The target is a MarR-family DNA-binding transcriptional regulator from Bacillota: MKDFNIDDSLGFIVAKTNYFMKTYFSKLIKDNGLNVTTEQWAILNAIYHNPGASQTDLARACLKDKTNVTRILDLLVKKGYVVRNIDINDRRIYSITLTEQGENALELLIEISNNANKACISDLNKDEYQELVRSLRIISSSIEKLL

The starting binder is a nanobody: EVQLVESGGGVVQPGGSLRLSCAASGFSISSSVLYWYRQAAGIERELIASIIRQDYTQYVDSVKGRFTISRDNSENTMYLQMNSLRAEDTGLYYCAKQDDESDPYGDNREDIELVWGQGTLVTVSS

Predicted complex (target, then binder):
């Protein structure tokens, strides 16, 4: 146990990095006058990439339980960013769709995300960045196989 | 009071065209989710087209490419342009407005309430 240091563990380093990246992104969202959480951002992005998806499909896409997705969707509907509508192909289910206001908000959020990502990697060169992403994807894939 | 009034139905020969209108009052059409349904004799009303926003419209396969849903916010009116009409397109055509979304717990749409128009008759016959 003398040689173990939590500060050097991969799990802690990844968690700390993610905490700072999320905190910075949240600051930039607030600085741009948007009242959107990072969870709401993730759902808006998922809806954009899965137009007309059901709440179950979005929960799967976001790795969240359905109750949590429903709660977040209710907030986004109240903000005017999302609407639930009748699915043209299966009238028994909802389709989840961005409103025009939701698309406009998402376009700004994507721009903010790109700026945040640029800042996050500003001290890395191109090769360091590419190797980091490659390595993180390998780790994620390997662990997913063990679950 | 929220009201929808359809017009523009009539008798047309196969291959012909009609434009249906759905005049809205008591609400703004520009921010509303709107639908066209049709009902042939002895059959339940069938959803055929939807407009969720200006650039997001959907159609069932049987009308895709022939029918176009649109709206004119200045006239507070939705339209259904029907081209290349066929005998099977005969029926009562209804516009509908999505009224409310309660807190649904599933993917089922039974919590969506619709406000209906009275219908306009389209007859396609030679």
């Amino acid at each position: 146990m003398k040689d173990f240091n939590i500060d050097d563990s991969l799990g802690f380093i990844v968690a700390k990095t993610n905490y700072f990246m999320k905190t910075y992104f949240s600051k930039l969202i607030k600085d741009n006058g948007l009242n959107v959480t990072t969870e709401q951002w993730a759902i808006l992005n998922a809806i954009y990439h899965n137009p007309g998806a059901s709440q179950t499909d979005l929960a799967r896409a976001c790795l969240k339980d359905k109750t949590n997705v429903t709660r977040i969707l209710d907030l986004l509907v109240k903000k005017g960013y999302v609407v639930r509508n009748i699915d043209i192909n299966d009238r028994r289910i909802y389709s989840i769709t961005l409103t025009e206001q939701g698309e406009n908000a998402l376009e700004l959020l994507i721009e903010i995300s790109n700026n945040a990502n640029k800042a996050c990697i500003s001290d890395l060169n191109k090769d360091e960045y590419q190797e980091l992403v490659r390595s993180l994807r390998i780790i994620s894939s390997s662990i997913e196989k063990l679950l | 009071e929220v009201q929808l009034v359809e017009s523009g139905g009539g008798v047309v020969q196969p291959g012909g065209s009609l434009r249906l209108s759905c005049a809205a009052s008591g609400f703004s059409i520009s921010s509303s989710v709107l639908y066209w349904y049709r009902q042939a004799a002895g059959i339940e009303r069938e959803l055929i087209a939807s407009i969720i926003r200006q650039d997001y419209t959907q159609y069932v396969d049987s009308v895709k490419g022939r029918f176009t849903i649109s709206r004119d916010n200045s006239e507070n009116t939705m339209y259904l342009q029907m081209n290349s009409l066929r005998a099977e397109d005969t029926g009562l055509y209804y516009c509908a407005k999505q009224d409310d979304e309660s807190d649904p717990y599933g993917d089922n749409r039974e919590d969506i309430e619709l406000v209906w128009g009275q219908g306009t008759l389209v007859t396609v016959s030679s």

The site centres on target residues Val83 to Leu98, two strands and their connecting loop, with helices nearby. All three CDRs and some framework residues touch it. Numbering runs sequentially along each chain rather than by an antibody scheme. Mutations are always in the binder, and the residues they contact belong to the target. All structures and binding effects here are computed, not measured.

## Mutant 1

Gly106 makes a backbone hydrogen bond to target Gln55, while Arg109 lies against Ile86 and Arg91 through Tyr94. What do Gly106Ala and Arg109Ser do?

The ranking is essentially unchanged, so the starting design remains the baseline, the best design so far. Ala106 meets target Tyr94, and Ser109 keeps the hydrogen bonds to the Arg91 and Arg92 backbones, suggesting that arginine's length is dispensable.

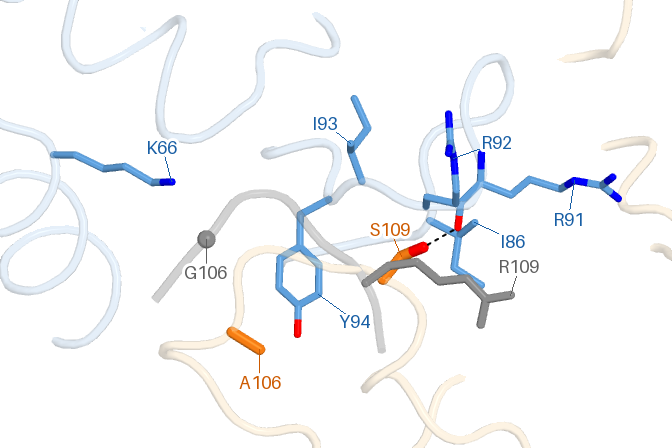
Arg109Ser and Gly106Ala, with old side chains gray, new ones orange and target residues, including Ile86 and Tyr94, blue. These views use one predicted model apiece and draw its polar contacts as dashes; the text counts only contacts that most of the models share.

## Mutant 2

Pro104 rests against target Arg84 and Tyr94, and Gly106 bonds to Gln55. How do Pro104Val and Gly106Gln fare?

They rank about level with the baseline and are not kept. In a shifted pose, Val104 retains proline's partners and adds a backbone bond to Arg84, while Gln106 reaches target Thr70 and Asp74. This part of CDR3 seems adaptable.

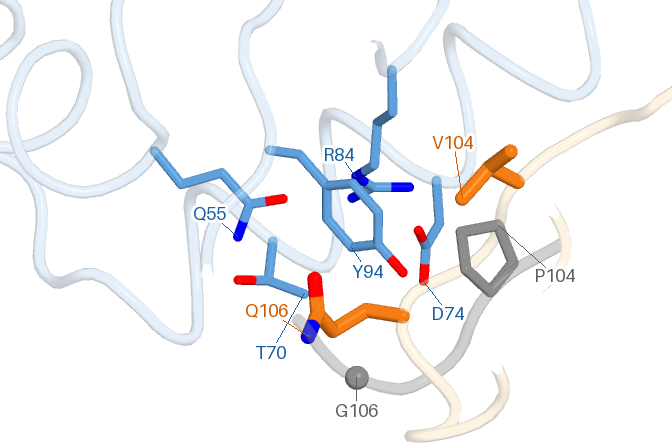
Gly106Gln and Pro104Val near target Thr70, Asp74 and Arg84, with the old binder overlaid on the new pose.

## Mutant 3

Asn108 only grazes target Arg92 through Tyr94, whereas Arg109 engages that loop extensively. What follows from Asn108Tyr and Arg109Lys?

The mutant ranks far worse and cannot be placed reliably on the target. Since position 109 tolerates serine, the bulky tyrosine is the likelier cause, though neither mutation is tested alone.

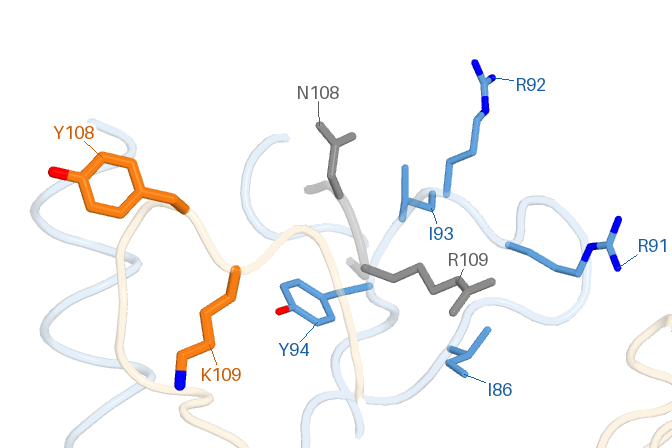
Arg109Lys and Asn108Tyr overlaid on the baseline pose, beside target Arg91 through Tyr94.

## Mutant 4

Tyr35 presses against target Ile86 and hydrogen-bonds to its backbone, while Ile52 contacts Asn85. What is the effect of Tyr35Val with Ile52Arg?

The pair is expected to reduce affinity sharply, and no dependable pose emerges. Valine cannot supply tyrosine's side-chain hydrogen bond, and arginine may crowd the target strand.

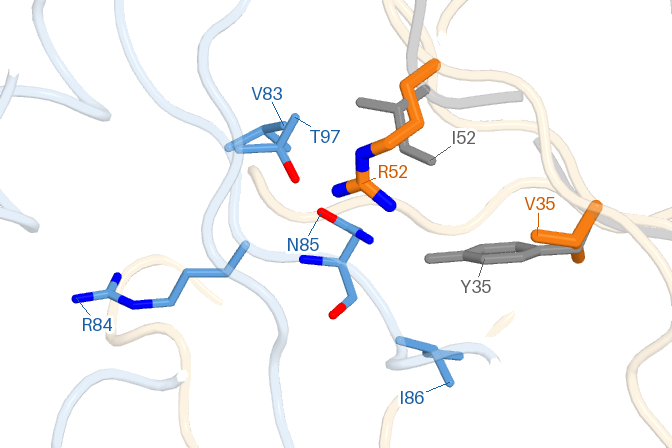
Ile52Arg and Tyr35Val overlaid on the baseline pose, near target Asn85 and Ile86.

## Mutant 5

Tyr35 holds target Ile86, and Asn108 skims the loop at Arg92. How do the aromatic replacements Tyr35Trp and Asn108Phe compare?

They rank far worse, leaving the binding mode uncertain. Tryptophan lacks tyrosine's hydroxyl, and either new ring may be too large for its place.

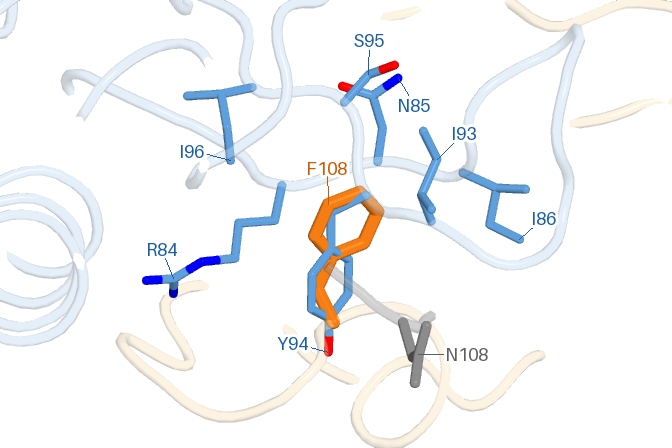
Asn108Phe overlaid on the baseline pose, with target Ile93 and Tyr94.

## Mutant 6

Tyr35 and Gln98 bond to the backbones of target Ile86 and Arg84, while Glu101 and Asn108 make little or no contact. What happens with Tyr35Lys, Gln98Leu, Glu101Met and Asn108Glu?

This is expected to be a much weaker binder, without a trustworthy pose. Losing two hydrogen bonds to the target backbone could explain it, but the four effects cannot be separated.

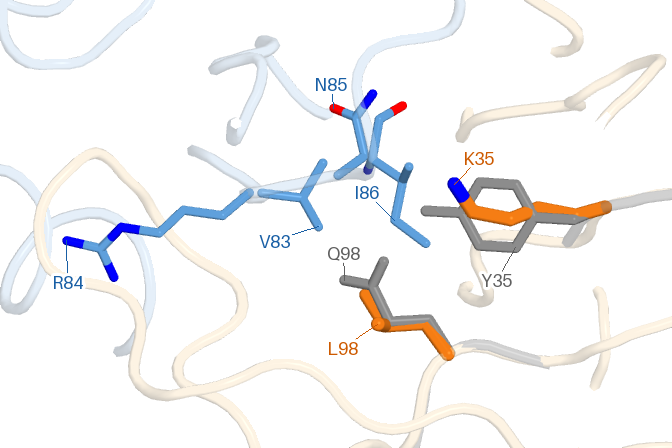
Gln98Leu and Tyr35Lys overlaid on the baseline pose, along target Val83 through Ile86.

## Mutant 7

Gly106 bonds to target Gln55, and Arg109 spans Ile86 and Arg91 through Tyr94. What comes of Gly106Leu with Arg109Ser?

The modelled interface improves, and this becomes the baseline. Leu106 lies against Asp74, Val77 and Lys78 on a target helix, binder Asp103 gains a salt bridge to target Arg84, and Ser109 has no persistent contact. Only position 106 differs from mutant 1, so leucine makes the difference here, probably by covering helix surface that alanine cannot reach.

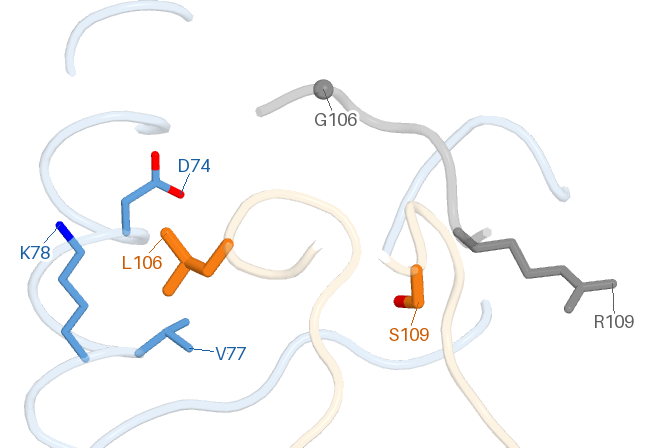
Arg109Ser and Gly106Leu with target Asp74, Val77 and Lys78, the old binder overlaid on the new pose.

## Mutant 8

Tyr35 still bonds to target Ile86, and Tyr105 now touches Thr70, Arg84 and Tyr94. Where do Tyr35Ser and Tyr105His rank?

They rank far worse than the new baseline, with no reliable placement. Both side chains shrink, which may remove packing at two parts of the site.

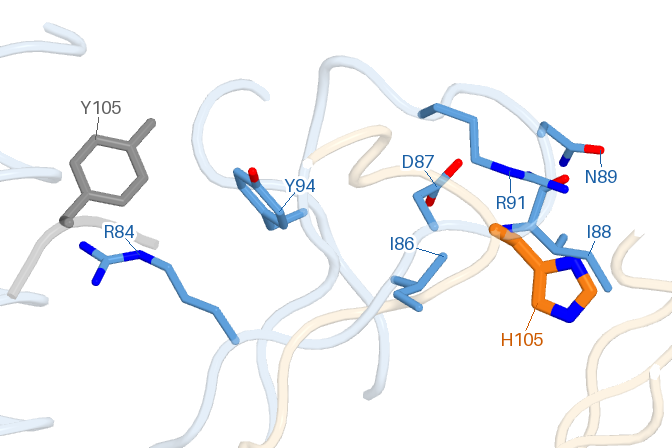
Tyr105His overlaid on the baseline pose, near target Arg84 and Tyr94.

## Mutant 9

Tyr35 sits on target Ile86, and Leu106 on the helix around Val77. What if they trade side chains, as Tyr35Leu and Leu106Tyr?

The swap is expected to reduce affinity greatly, and the pose is unresolved. Leucine at 35 offers neither ring nor hydroxyl, and tyrosine may fit the helix poorly.

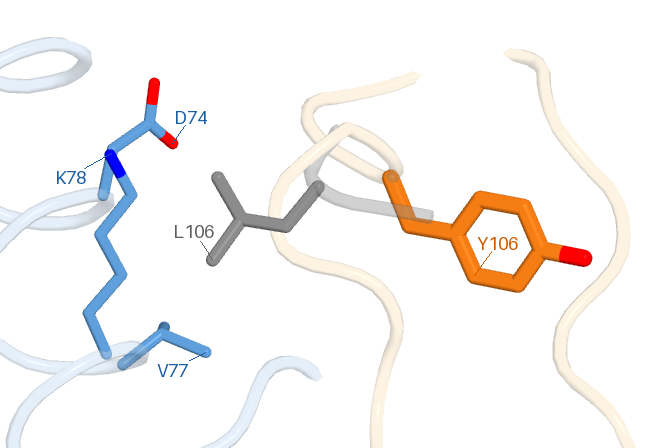
Leu106Tyr overlaid on the baseline pose, beside target Asp74, Val77 and Lys78.

## Mutant 10

Binder Arg53 and Asp103 form salt bridges with target Glu103 and Arg84 respectively, while Pro104 and Tyr105 both touch Arg84 and Tyr94. What do Arg53Gly, Asp103Gly, Pro104Leu and Tyr105Arg do?

The modelled interface deteriorates. Leu104 finds target Val77 and the Arg105 backbone bonds to Arg84, but both glycines make scant contact. Lost salt bridges and lost packing against Tyr94 may each contribute.

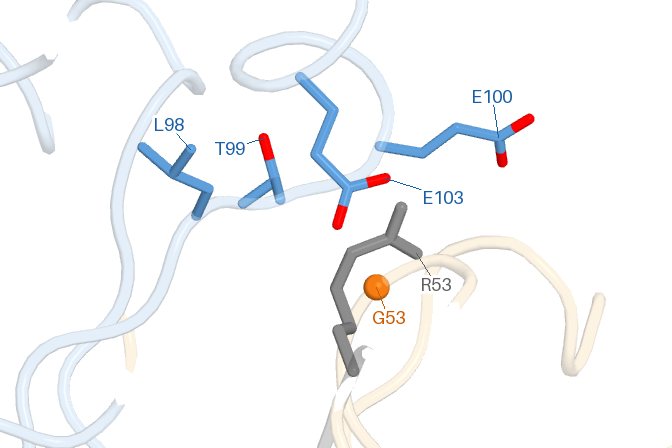
Arg53Gly beside target Leu98, Thr99, Glu100 and Glu103.

## Mutant 11

Val33 touches target Asn85, Ile52 touches Thr97, Leu106 lies on the helix, and Asp107 has no stable partner. How do Val33Ser, Ile52Ala, Leu106Ala and Asp107Arg fare?

Together they are expected to enhance affinity, and all four enter the baseline. The pose shifts: Ser33 hydrogen-bonds to Asn85, Ala52 makes little contact, and the Ala106 backbone bonds to target Arg84. Arg107 forms a salt bridge with target Asp74, although it also approaches the positive Arg84. The new polar pairings plausibly outweigh the hydrophobic packing given up.

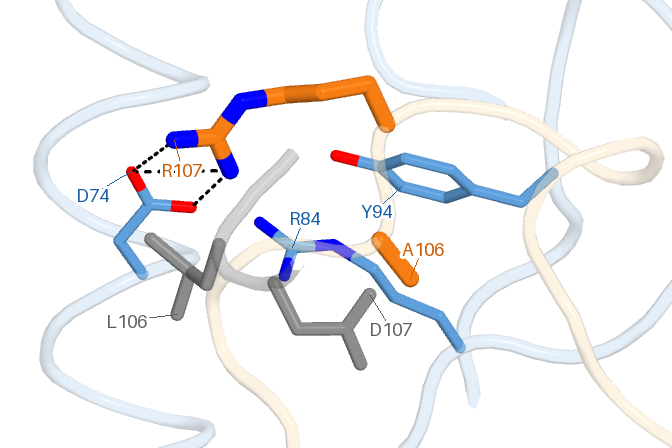
Leu106Ala and Asp107Arg near target Asp74, Arg84 and Tyr94, with the old binder overlaid on the new pose.

## Mutant 12

Tyr56 covers target Pro51, Gly52 and Thr97, while Tyr59 only brushes Ile88. What results from Tyr56Ser and Tyr59Arg?

The mutant is expected to be a weaker binder. Ser56 hardly reaches its old partners, Arg59 stays peripheral, and binder Gln58 loses its bond to the target Ile86 backbone. The missing ring at 56 is a likely cause, since flat aromatics suit proline and glycine surfaces.

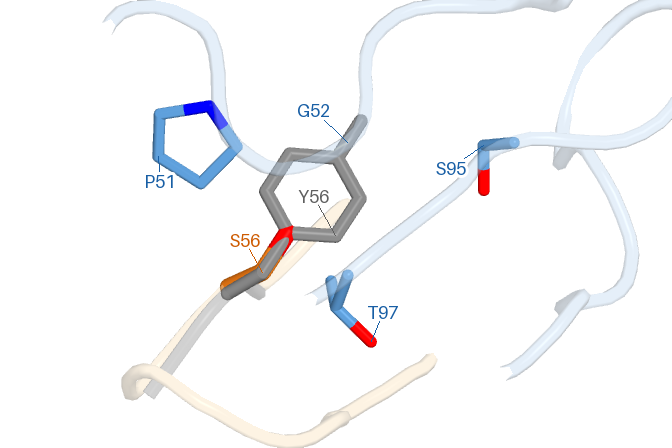
Tyr56Ser near target Pro51, Gly52 and Thr97.

## Mutant 13

Tyr35 bonds to target Ile86, and Arg53 now lies along Val83, Leu98 and Thr99. What about Tyr35Gly with Arg53Asn?

This pair ranks far worse and yields no credible pose. Glycine removes the whole side chain facing Ile86, probably leaving a gap, though Asn53 may also contribute.

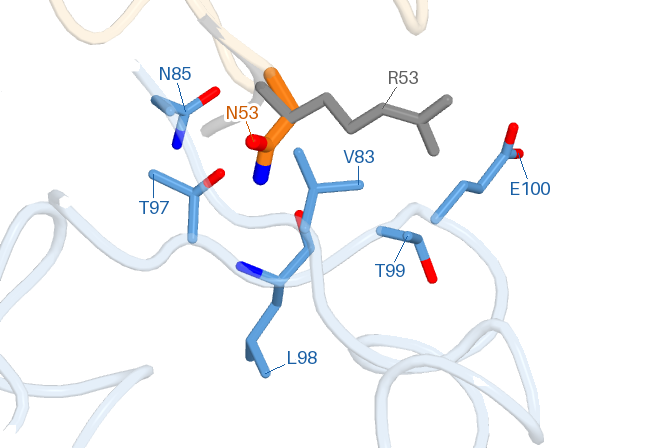
Arg53Asn overlaid on the baseline pose, near target Val83, Leu98 and Thr99.

## Mutant 14

Tyr35 both packs and hydrogen-bonds with target Ile86, as Glu110 does with Arg91. What is the effect of Tyr35Phe and Glu110Lys?

The modelled interface deteriorates severely. Phe35 keeps the packing but loses the bond, and Lys110 disengages, perhaps repelled by the arginine-rich loop. The tyrosine hydroxyl appears important, although the charge reversal prevents a clean attribution.

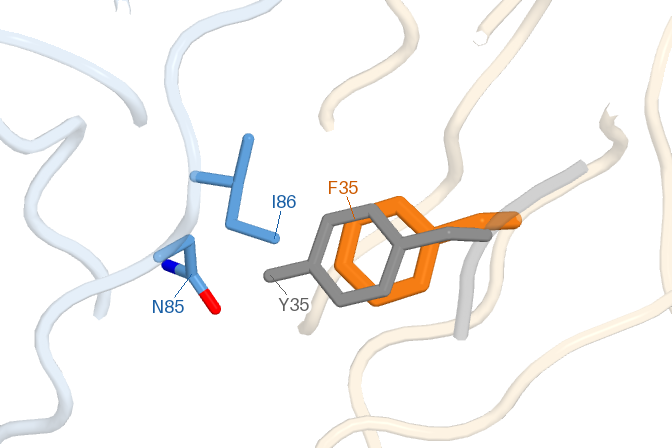
Tyr35Phe beside target Asn85 and Ile86.

## Mutant 15

Arg53 touches target Val83, Leu98 and Thr99, Asp103 grazes Val77 and Arg84, and Ile112 meets Asn85 and Ile86. Ser109 now bonds to the backbones of Asp87, Arg91 and Ile93. How do Arg53Thr, Asp103Trp, Ser109Trp and Ile112Leu compare?

They rank worse. Thr53 bonds to target Thr97 and Leu98, and Trp103 covers Val77 and Arg84, but Trp109 retains only Arg91 and Leu112 only Ile86. The gains may not repay the loss of serine's hydrogen-bond network.

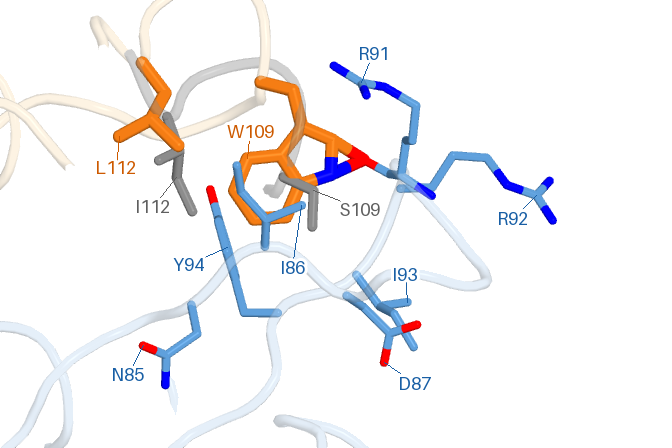
Ser109Trp and Ile112Leu among target Ile86, Asp87, Arg91 and Ile93.

## Mutant 16

Gln54 contacts target Pro51 and Thr97 and bonds to the Leu98 backbone, while Arg107 pairs with Asp74. What follows from Gln54Arg and Arg107Glu?

The mutations are expected to reduce affinity. Arg54 turns to target Tyr48 and forms a salt bridge with Glu103, while Glu107 makes a backbone bond to Tyr94. These apparently fail to replace the Leu98 bond and the pairing with Asp74, which glutamate would repel.

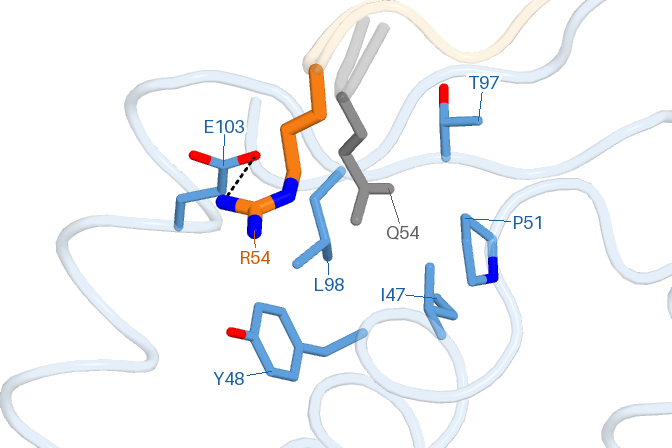
Gln54Arg near target Tyr48, Pro51, Leu98 and Glu103.

## Mutant 17

Pro104 bonds through its backbone to target Arg84, and Asn108 rests against Arg92 and Ile93. What do Pro104Ala and Asn108Thr do?

The mutant ranks better and becomes the baseline. Ala104 makes only light contact, and Thr108 keeps Arg92. Elsewhere, binder Arg53 regains its salt bridge with target Glu103, and binder Asp103 settles against Arg84. Removing proline may let CDR3 relax, but the mutated residues' own contacts do not explain the gain.

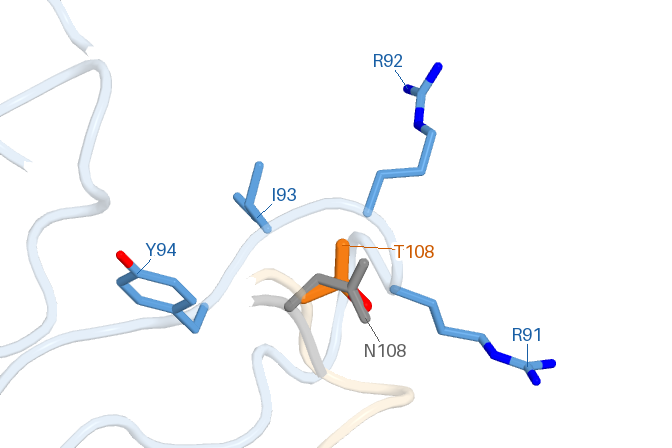
Asn108Thr beside target Arg91 through Tyr94.

## Mutant 18

Arg53 touches target Glu100 and pairs with Glu103, while binder Asp103 contacts Val83 and bonds to the Arg84 backbone. What happens with Arg53Gly and Asp103Ser?

This is expected to be a stronger binder, and both mutations are kept. Neither new residue makes much contact, and some packing elsewhere disappears, so the contacts leave the result unexplained.

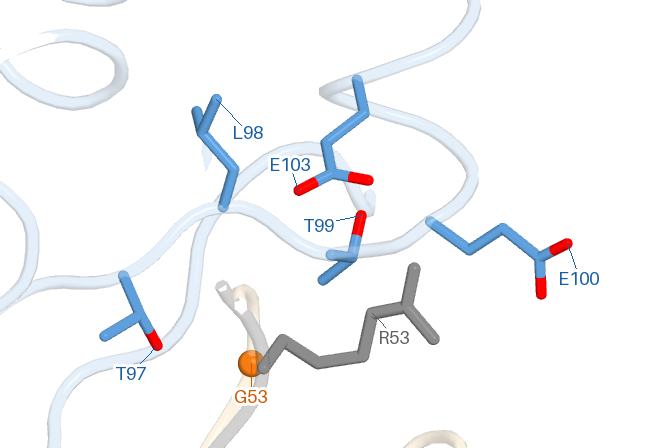
Arg53Gly near target Thr97, Leu98, Glu100 and Glu103.

## The resulting design

Mutant 18 is the best overall and ranks far better than the start, with a confidently predicted interface. It carries Val33Ser, Ile52Ala, Arg53Gly, Asp103Ser, Pro104Ala, Gly106Ala, Asp107Arg, Asn108Thr and Arg109Ser.

Its sequence is: EVQLVESGGGVVQPGGSLRLSCAASGFSISSSSLYWYRQAAGIERELIASIAGQDYTQYVDSVKGRFTISRDNSENTMYLQMNSLRAEDTGLYYCAKQDDESSAYARTSEDIELVWGQGTLVTVSS

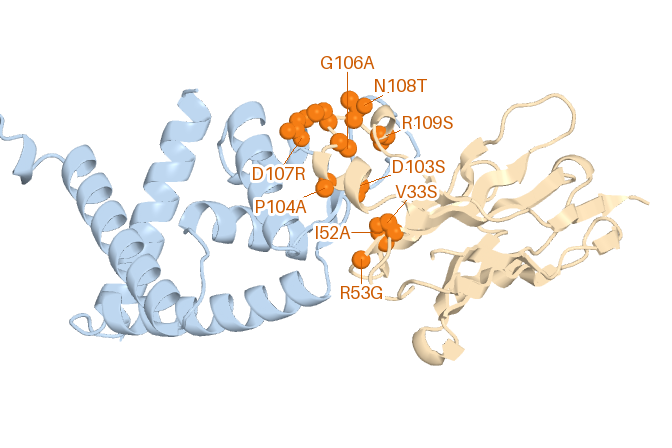
The final complex, with the target pale blue, the binder pale orange and side chains that differ from the start as orange spheres.

## What this target wants

The predictions favor a binder that surrounds target Ile86 and Ile88 with nonpolar surface and hydrogen-bonds to the nearby backbone. Binder Tyr35, Ile112 and Leu114 cover Ile86, while Leu47, Gln58 and Val60 cover Ile88. Tyr35, Gln58, Gln98 and the small, polar Ser109 supply bonds to that backbone.

Around this core, they favor serine at binder position 33 facing target Asn85, glutamine at 54 for the Leu98 backbone, an aromatic ring at 56 over Pro51, and arginine at 107 opposite Asp74. Small residues suit binder positions 52, 53, 103, 104, 106 and 108 in the final combination, though context matters: Arg53Gly appears in both a worse and a better mutant, and leucine outranks alanine at 106 in an earlier background.

Above all, the predictions argue against replacing Tyr35, since every mutant lacking it ranks far worse, albeit always alongside other mutations. With the same caution, they disfavor bulky aromatics at 108 or 109, a small residue at 56, negative charge at 107 and positive charge at 110.